# Shaping a minibinder against a Nocardia NTF2 family protein

The surface this binder covers is built from a loop rich in histidine, serine and arginine, an adjoining helix, several strands and a proline-rich tail. It belongs to a nuclear transport factor 2 family protein from Nocardia, which the 74-residue binder meets mainly with its first and third helices.

Target sequence: MSEPERTRHLYADLQHFYAAQMRLLDDGFAEEWAATFEPDGSLVQSHRSSARKGRADIADGLRRTVERLRASGTVRRHWIGNITIENDSAAADVIHTRYYALIVESDGEQAPRVHLSADIRDQLVPDRHTWLVRERTITHDPVPTTTPGK

Starting binder: SAEDEAYIRRLEVLLYYARSMLRRSPEYRDLALAAIRLIEENLDAARRGDTSGLREAVEIAQAVIEEYWDLHGF

Backbone model:
């Protein structure tokens, strides 16, 4: 298989992986969603001082959110795009990706709105015919950062 | 110092989340305003060279923001 063919197959498989993963997240299947992370995987979120580590901690976070959203009648959907593979070597086992996410909310009282915009970086590890997330880093927009060139 | 600069950057992130909390949740108004005041007072003090309150301000504000916003990152 040529390098361009391998890249096309990888990208198509990644698209399906992310589509399925975001569906689990949006439908509130917290344990199944957390199972798409490695058993000791990390979820780094900009509002937290420390990462969520391990499937139990990751699932707990989503479960609490699902309870809140259900109580308020809020529907939340993760729209992702502009996915790139950031590896500089095709021989690497770990896949590094970067993509944008928009979290859209609807509650029946207002027009759907963008709740958050984020820049996301993943480390993905092969697992049979799919991947597990080793580490996801989420940086929410706009977030104050060091401004060395400003 | 590098440690003080990290605390300042953290307070700026927390301020964003505290202000958003204020706009979104009227029932948390007093708590959000208290967090905002604490953060702004310590950022102002740091601009004048007084960094003595930064660590404690981060600890207090982080606890408030994290408890409220843990639902947010999903």
């Amino acid at each position: 298989m040529s390098e361009p063919e391998r890249t096309r197959h990888l990208y198509a498989d990644l698209q399906h992986f992310y589509a399925a993963q975001m569906r689990l997240l949006d439908d509130g299947f917290a344990e199944e969603w957390a199972a798409t992370f490695e058993p000791d995987g990390s979820l780094v979120q900009s509002h937290r001082s420390s990462a969520r580590k391990g499937r139990a901690d990751i699932a707990d976070g989503l479960r609490r959110t699902v309870e809140r959203l259900r109580a308020s009648g809020t529907v939340r959907r993760h729209w992702i795009g502009n996915i790139t593979i950031e590896n500089d070597s095709a021989a690497a086992d770990v896949i590094h990706t970067r993509y944008y996410a928009l979290i859209v909310e609807s509650d029946g009282e207002q027009a759907p709105r963008v709740h958050l915009s984020a820049d996301i970086r993943d480390q993905l590890v092969p697992d049979r015919h799919t991947w597990l997330v080793r580490e996801r880093t989420i940086t929410h927009d706009p977030v104050p950062t060091t401004t060395p060139g400003k | 110092s590098a440690e003080d600069e990290a605390y300042i950057r953290r307070l700026e992130v927390l301020l964003y989340y505290a202000r958003s909390m204020l706009r979104r949740s009227p029932e948390y108004r007093d708590l959000a305003l208290a967090a905002i005041r604490l953060i702004e007072e310590n950022l102002d003090a740091a601009r004048r060279g007084d960094t003595s309150g930064l660590r404690e301000a981060v600890e207090i504000a982080q606890a408030v923001i994290e408890e409220y916003w843990d639902l947010h990152g999903f």

Every structure here is computed, and every effect comes from a model's assessment of the interface rather than from measurement. Edits are always to the binder, and each variant is compared with the reference, the best design so far.

## 1. W69Y and F74Y

W69, on helix 3, packs against target H47, while the terminal F74 nestles among target W33, L43, G61, L62 and T65. The pair is predicted to weaken affinity sharply. No reliable pose emerges, so the smaller ring at 69 and the added hydroxyl at 74 cannot be judged separately.

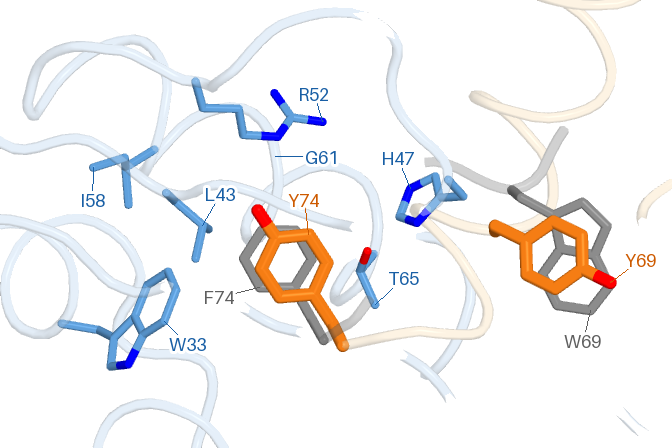
W69Y and F74Y near target W33, H47 and T65, with old side chains gray, new ones orange and target residues blue. These views use one predicted model apiece and draw its polar contacts as dashes; the text counts only contacts that most of the models share.

## 2. E66N

E66, on helix 3, lies against target R48 and forms a salt bridge with it. The computed effect of E66N leaves engagement comparable to the reference, which stays. Asparagine keeps the packing without the charge, suggesting that the bridge is dispensable.

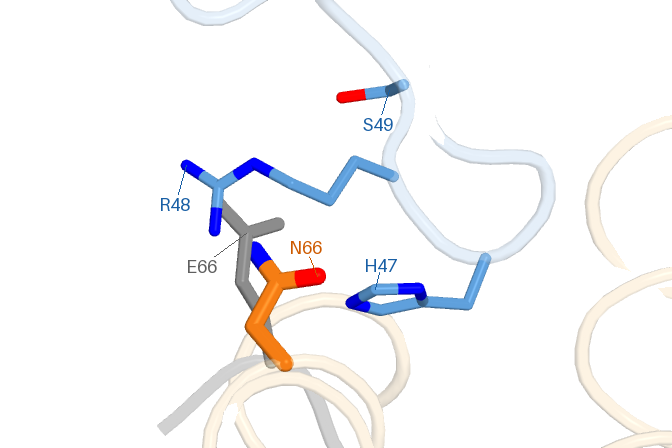
E66N beside target H47, R48 and S49.

## 3. E66Y

Tyrosine now replaces the same partner of target R48. According to the prediction, E66Y makes the binder far worse at holding the target. The model cannot place it with confidence. Since losing the charge is tolerated, the ring's bulk is the likelier problem.

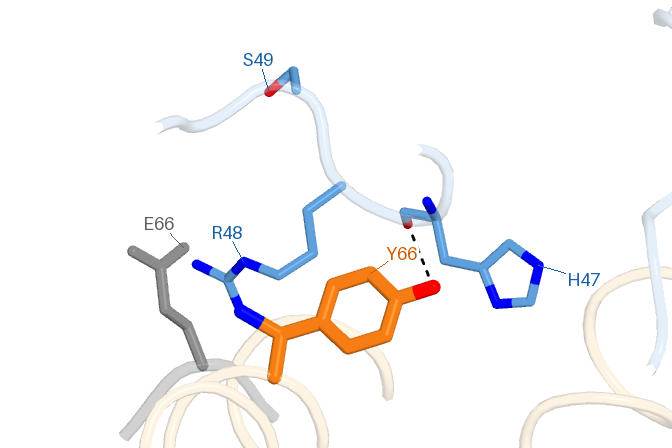
E66Y with target H47, R48 and S49.

## 4. E12W and Y17F

On helix 1, E12 touches target P144, and Y17 packs against target S46 and H47 while hydrogen bonding to S46 and H140. Think of the pair as a predicted downgrade to binding. W12 reaches target P148, and F17 keeps its packing but loses the hydrogen bonds. The missing hydroxyl is a plausible cause, though the tryptophan may contribute.

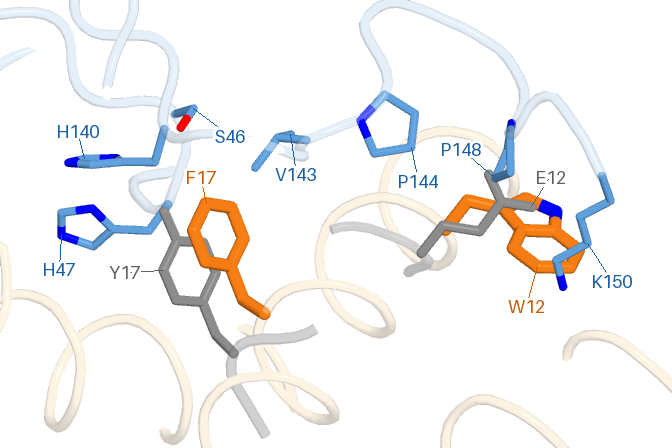
E12W and Y17F near target S46, H47, H140 and P148.

## 5. F74D

F74 occupies the largely nonpolar pocket around target W33 and L62. F74D weakens predicted affinity. Aspartate hydrogen bonds to target Q45 and T65, and through its backbone to R76, but gives up the packing. Those bonds probably do not repay the cost of putting a charge in this pocket.

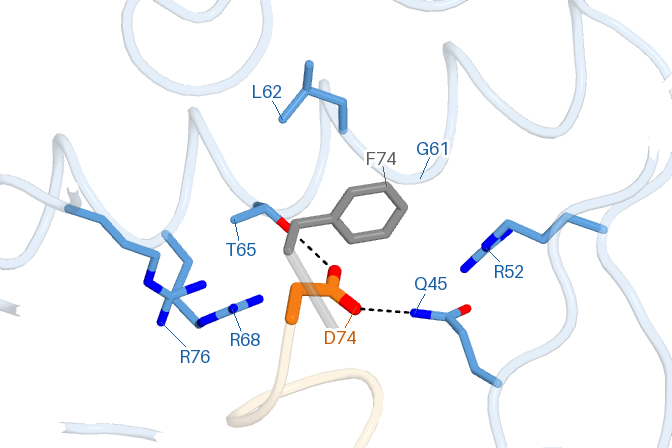
F74D among target Q45, L62, T65 and R76.

## 6. D70H

D70, on helix 3, hydrogen bonds to target H47 and forms salt bridges with R48 and R52. With D70H, modelled engagement falls far below the reference. No convincing pose remains, plausibly because histidine cannot replace a compact negative charge between arginines.

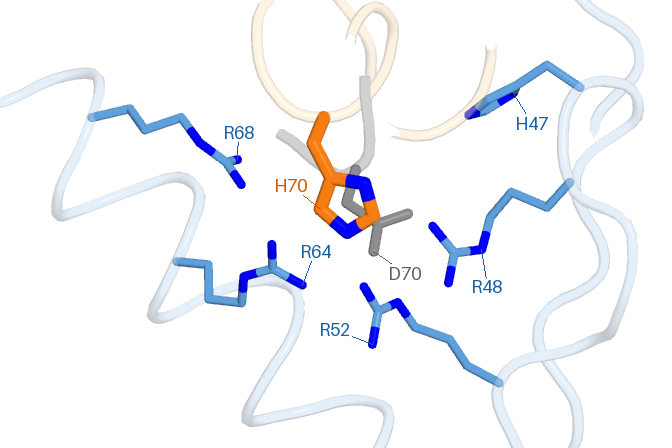
D70H near target H47, R48 and R52.

## 7. Y17E

Y17 links target S46, H47 and H140 through its ring and hydroxyl. The prediction has Y17E making the binder much worse at holding the target. Its placement becomes uncertain. Glutamate can accept hydrogen bonds, but it lacks the flat surface this site appears to need.

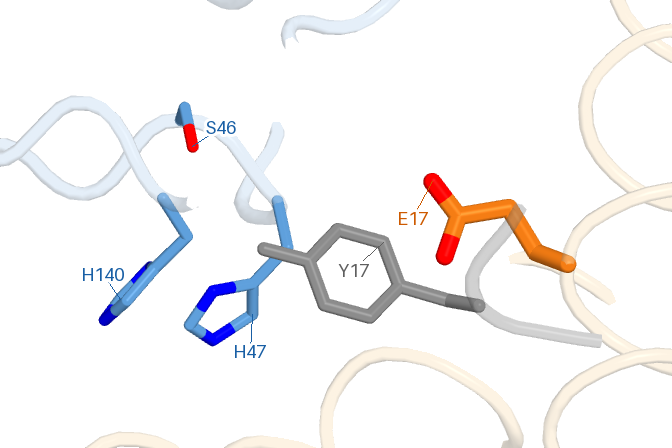
Y17E beside target S46, H47 and H140.

## 8. W69H and D70N

Both W69 and D70 contact target H47, and D70 also pairs with target R48 and R52. This combination is a large predicted downgrade. The model finds no dependable pose. Shrinking the ring and neutralizing the aspartate could each be responsible.

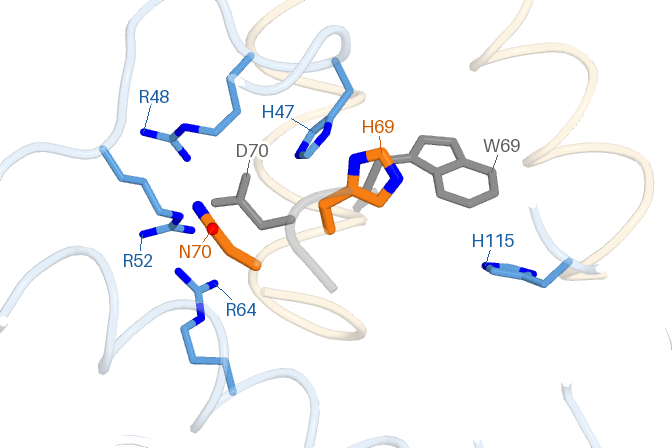
W69H and D70N laid onto the earlier design's pose, near target H47, R48 and R52.

## 9. E12D

E12 rests against P144 in the target's tail. E12D leaves predicted affinity about as it is, and the reference stands. The shorter side chain makes no lasting contact, so the original one probably contributes little.

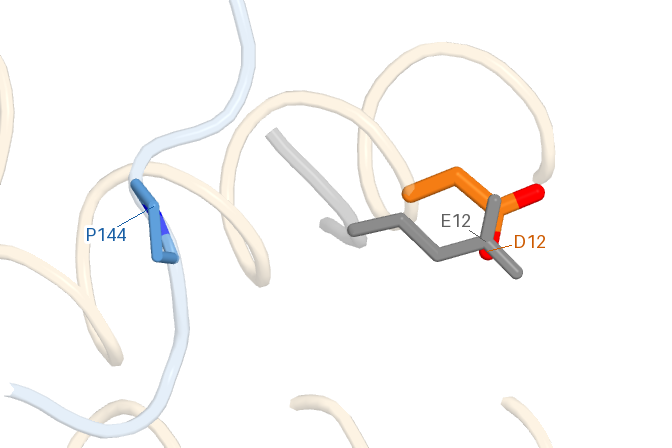
E12D and target P144.

## 10. L71F

L71, on helix 3, packs against target R64 and R68, and its backbone hydrogen bonds to target T65 and R76. Computed engagement with L71F is greatly improved, making this the new reference. Phenylalanine packs against target T65, R68 and L69 and keeps the backbone bond to R76. Its broad ring probably fits this face of the target helix more fully than leucine does.

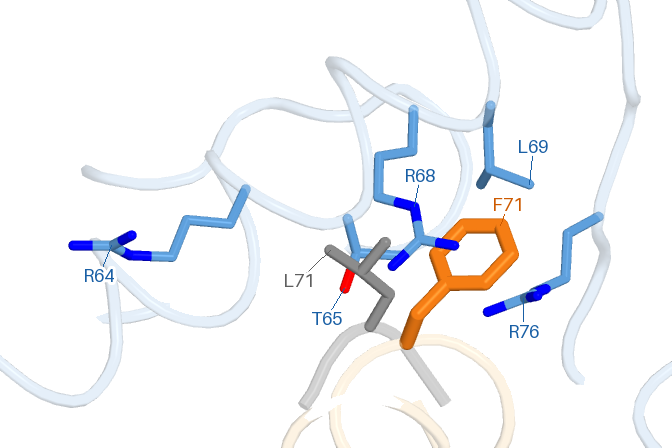
L71F against target T65, R68, L69 and R76.

## 11. R10A and E12A

R10, on helix 1, hydrogen bonds to the backbone of target S46, H47 and R48, while E12 has no stable partner in this reference. According to the prediction, the pair makes the binder worse at holding the target. A10 loses contact and A12 only grazes target T147. The arginine is the likelier loss, although it is not changed alone.

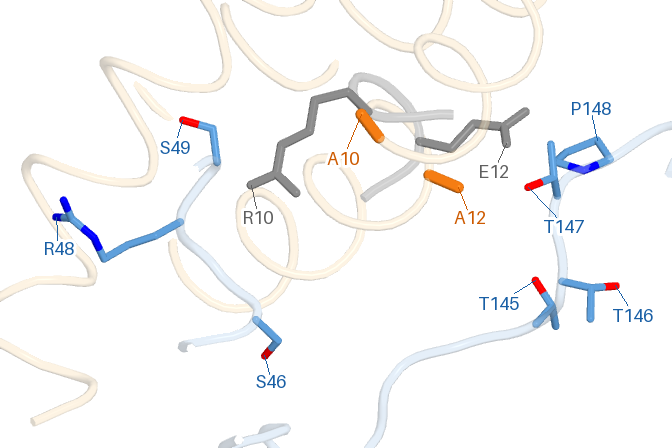
R10A and E12A near target S46, R48 and T147.

## 12. H72Q

H72, on helix 3, packs against target H115 and bonds to it through the binder's backbone. Think of H72Q as a major downgrade to predicted binding. Glutamine instead lies against target H47, L116 and H140, and binder F74 loses its contact with target L25. The histidine may help hold this end of the helix in register.

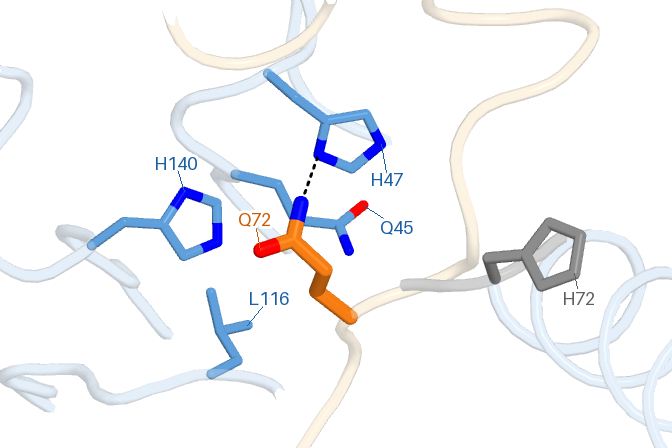
H72Q, with the old binder laid onto the new pose, near target H47, L116 and H140.

## 13. Y16L

Y16, on helix 1, packs against target P142 and P144 and hydrogen bonds to the P142 backbone. Y16L improves predicted affinity and is carried forward. Leucine settles on target V143, while binder Y17 gains packing on target P142 and V143 and switches its H140 bond to that residue's backbone. The smaller side chain seems to let the tail fit more closely around Y17.

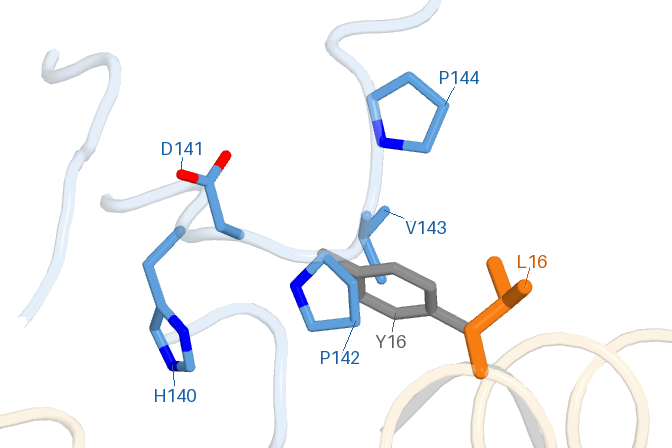
Y16L along target H140 to P144.

## 14. Y17H and G73H

Y17 now bridges the target's S46 loop and its tail, while G73, ending helix 3, only brushes target Q45, L116 and H140. Their modelled effect is engagement far below the reference. H17 retains only target H47, whereas H73 packs against target H47, L116 and H140 and hydrogen bonds to H140. Lost tyrosine contacts, crowding at 73, or both could explain this.

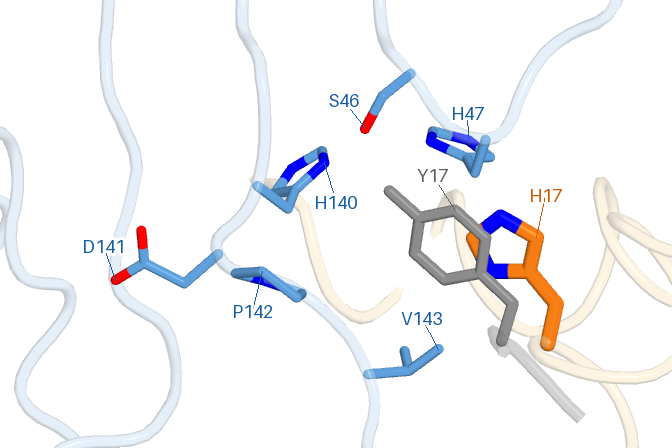
Y17H near target S46, H47, H140 and P142.

## 15. R24H

R24, on helix 1, hydrogen bonds to both the backbone and side chain of target H115. The model expects R24H to make the binder worse at holding the target. Histidine packs there but keeps only the backbone bond, and although binder H72 gains a bond to H115, other contacts loosen. Arginine's reach probably suits this gap better.

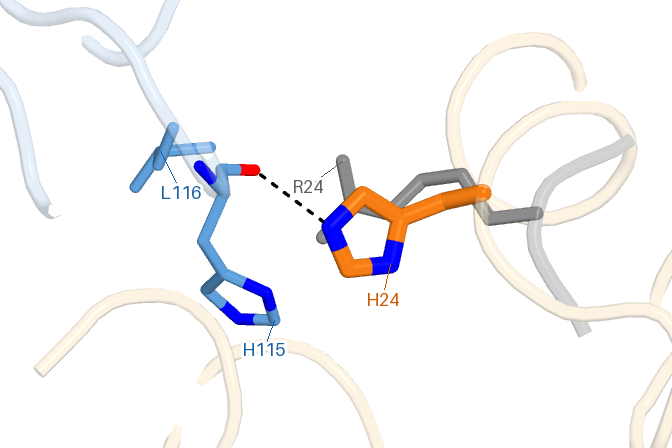
R24H beside target H115 and L116.

## 16. Y17S and Q62H

Y17 spans target S46, H47 and the tail, and Q62, on helix 3, bonds to the target H47 backbone and touches S49. The pair amounts to a steep predicted downgrade. No trustworthy pose forms. Removing the ring fits the earlier losses at 17, but Q62H may share the blame.

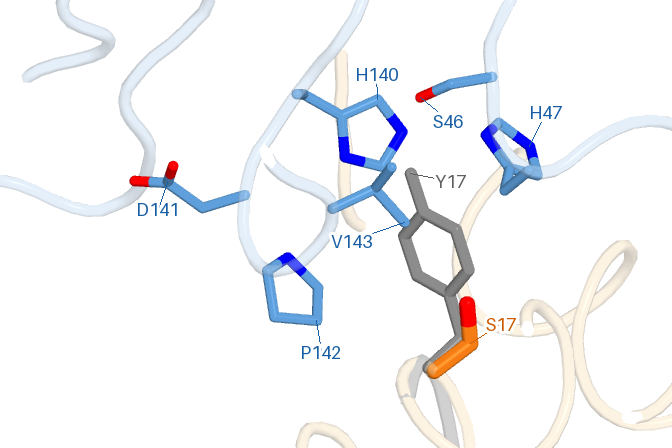
Y17S laid onto the earlier design's pose, near target S46, H47 and H140.

## 17. E66N

In the current reference, E66 pairs with target R48 and also bonds to the S49 backbone. E66N leaves predicted affinity essentially unchanged and is not kept. Asparagine merely skims target H47 and R48, again suggesting that the glutamate's contacts are optional.

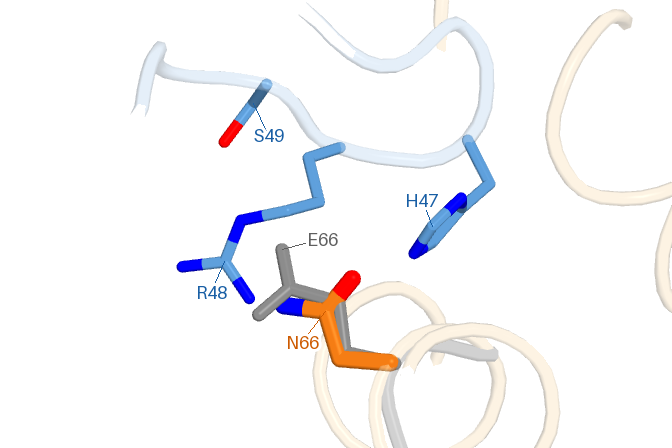
E66N near target H47, R48 and S49.

## 18. F71Y

F71 packs against target T65, R68, L69 and R76, with a backbone bond to R76. Computed engagement with F71Y is comparable to the reference, so phenylalanine stays. Tyrosine preserves these contacts, implying that the ring does the work and the hydroxyl adds little.

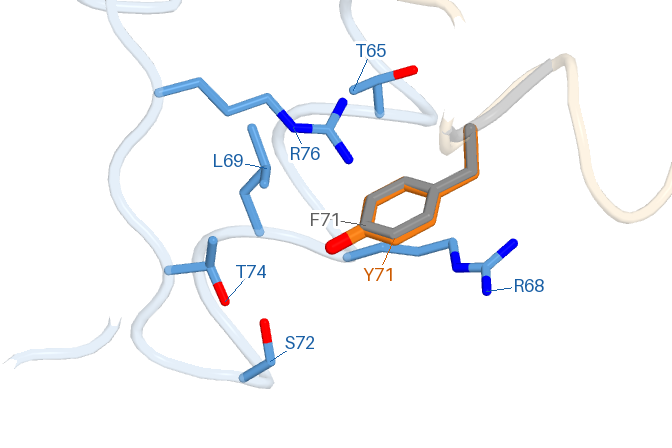
F71Y against target T65, R68, L69 and R76.

## 19. G73A and F74Q

G73 lightly touches target Q45, L116 and H140, while F74 fills the target's W33 pocket and bonds through its backbone to target H78. According to the prediction, the pair makes the binder better at holding the target, and both edits are kept. A73 packs on target H140, Q74 retains target L62, T65 and H78, and binder H72 gains a hydrogen bond to target H115.

Alanine may steady the helix end, and glutamine, unlike aspartate, brings no side-chain charge into the pocket. Neither edit can take the credit alone, and the contacts do not fully explain a gain despite reduced packing at 74.

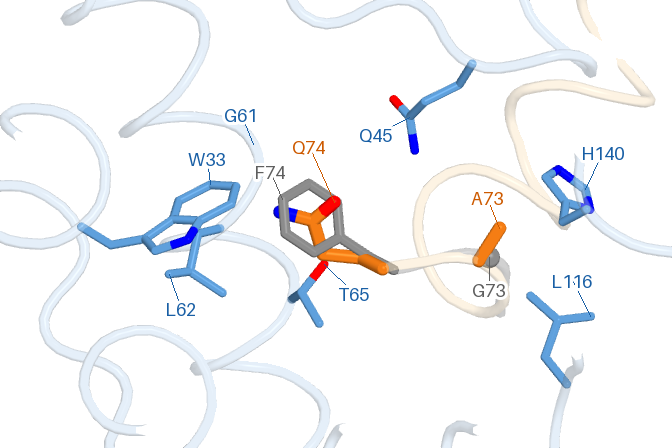
G73A and F74Q near target L62, T65 and H140.

## What this target wants

The best design carries Y16L, L71F, G73A and F74Q. It has a confidently modelled interface and is predicted to bind far better than the start.

Final binder: SAEDEAYIRRLEVLLLYARSMLRRSPEYRDLALAAIRLIEENLDAARRGDTSGLREAVEIAQAVIEEYWDFHAQ

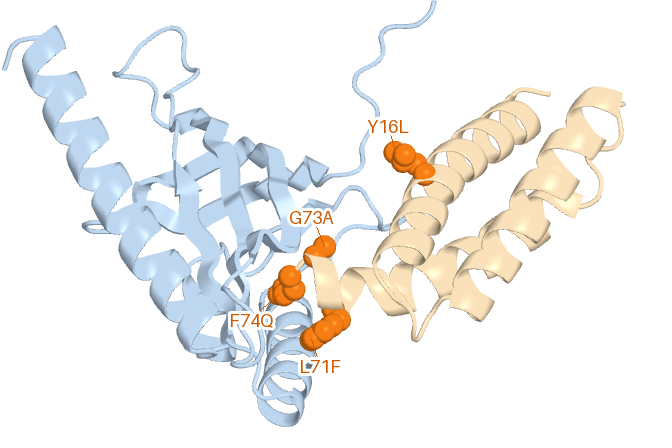
The final complex, with the target pale blue, the binder pale orange and side chains that differ from the start as orange spheres.

On helix 3, the predictions favor phenylalanine or tyrosine at 71 against target T65, R68 and L69, aspartate at 70 for target R48 and R52, and histidine at 72 beside target H115. On helix 1, they favor leucine at 16 against the tail, tyrosine at 17 between loop and tail, and arginine at 24 to reach target H115. R10, Q62 and W69 all contact the target's H47 loop and look worth keeping, although each is changed only alongside another edit. Alanine at 73 and glutamine at 74 are favored as a pair.

Binder positions 12 and 66 tolerate modest changes, to aspartate and asparagine respectively. The predictions argue against a bulky ring at 66, an acidic side chain at 17 or 74, and giving up the native side chains at 17, 70 and 72.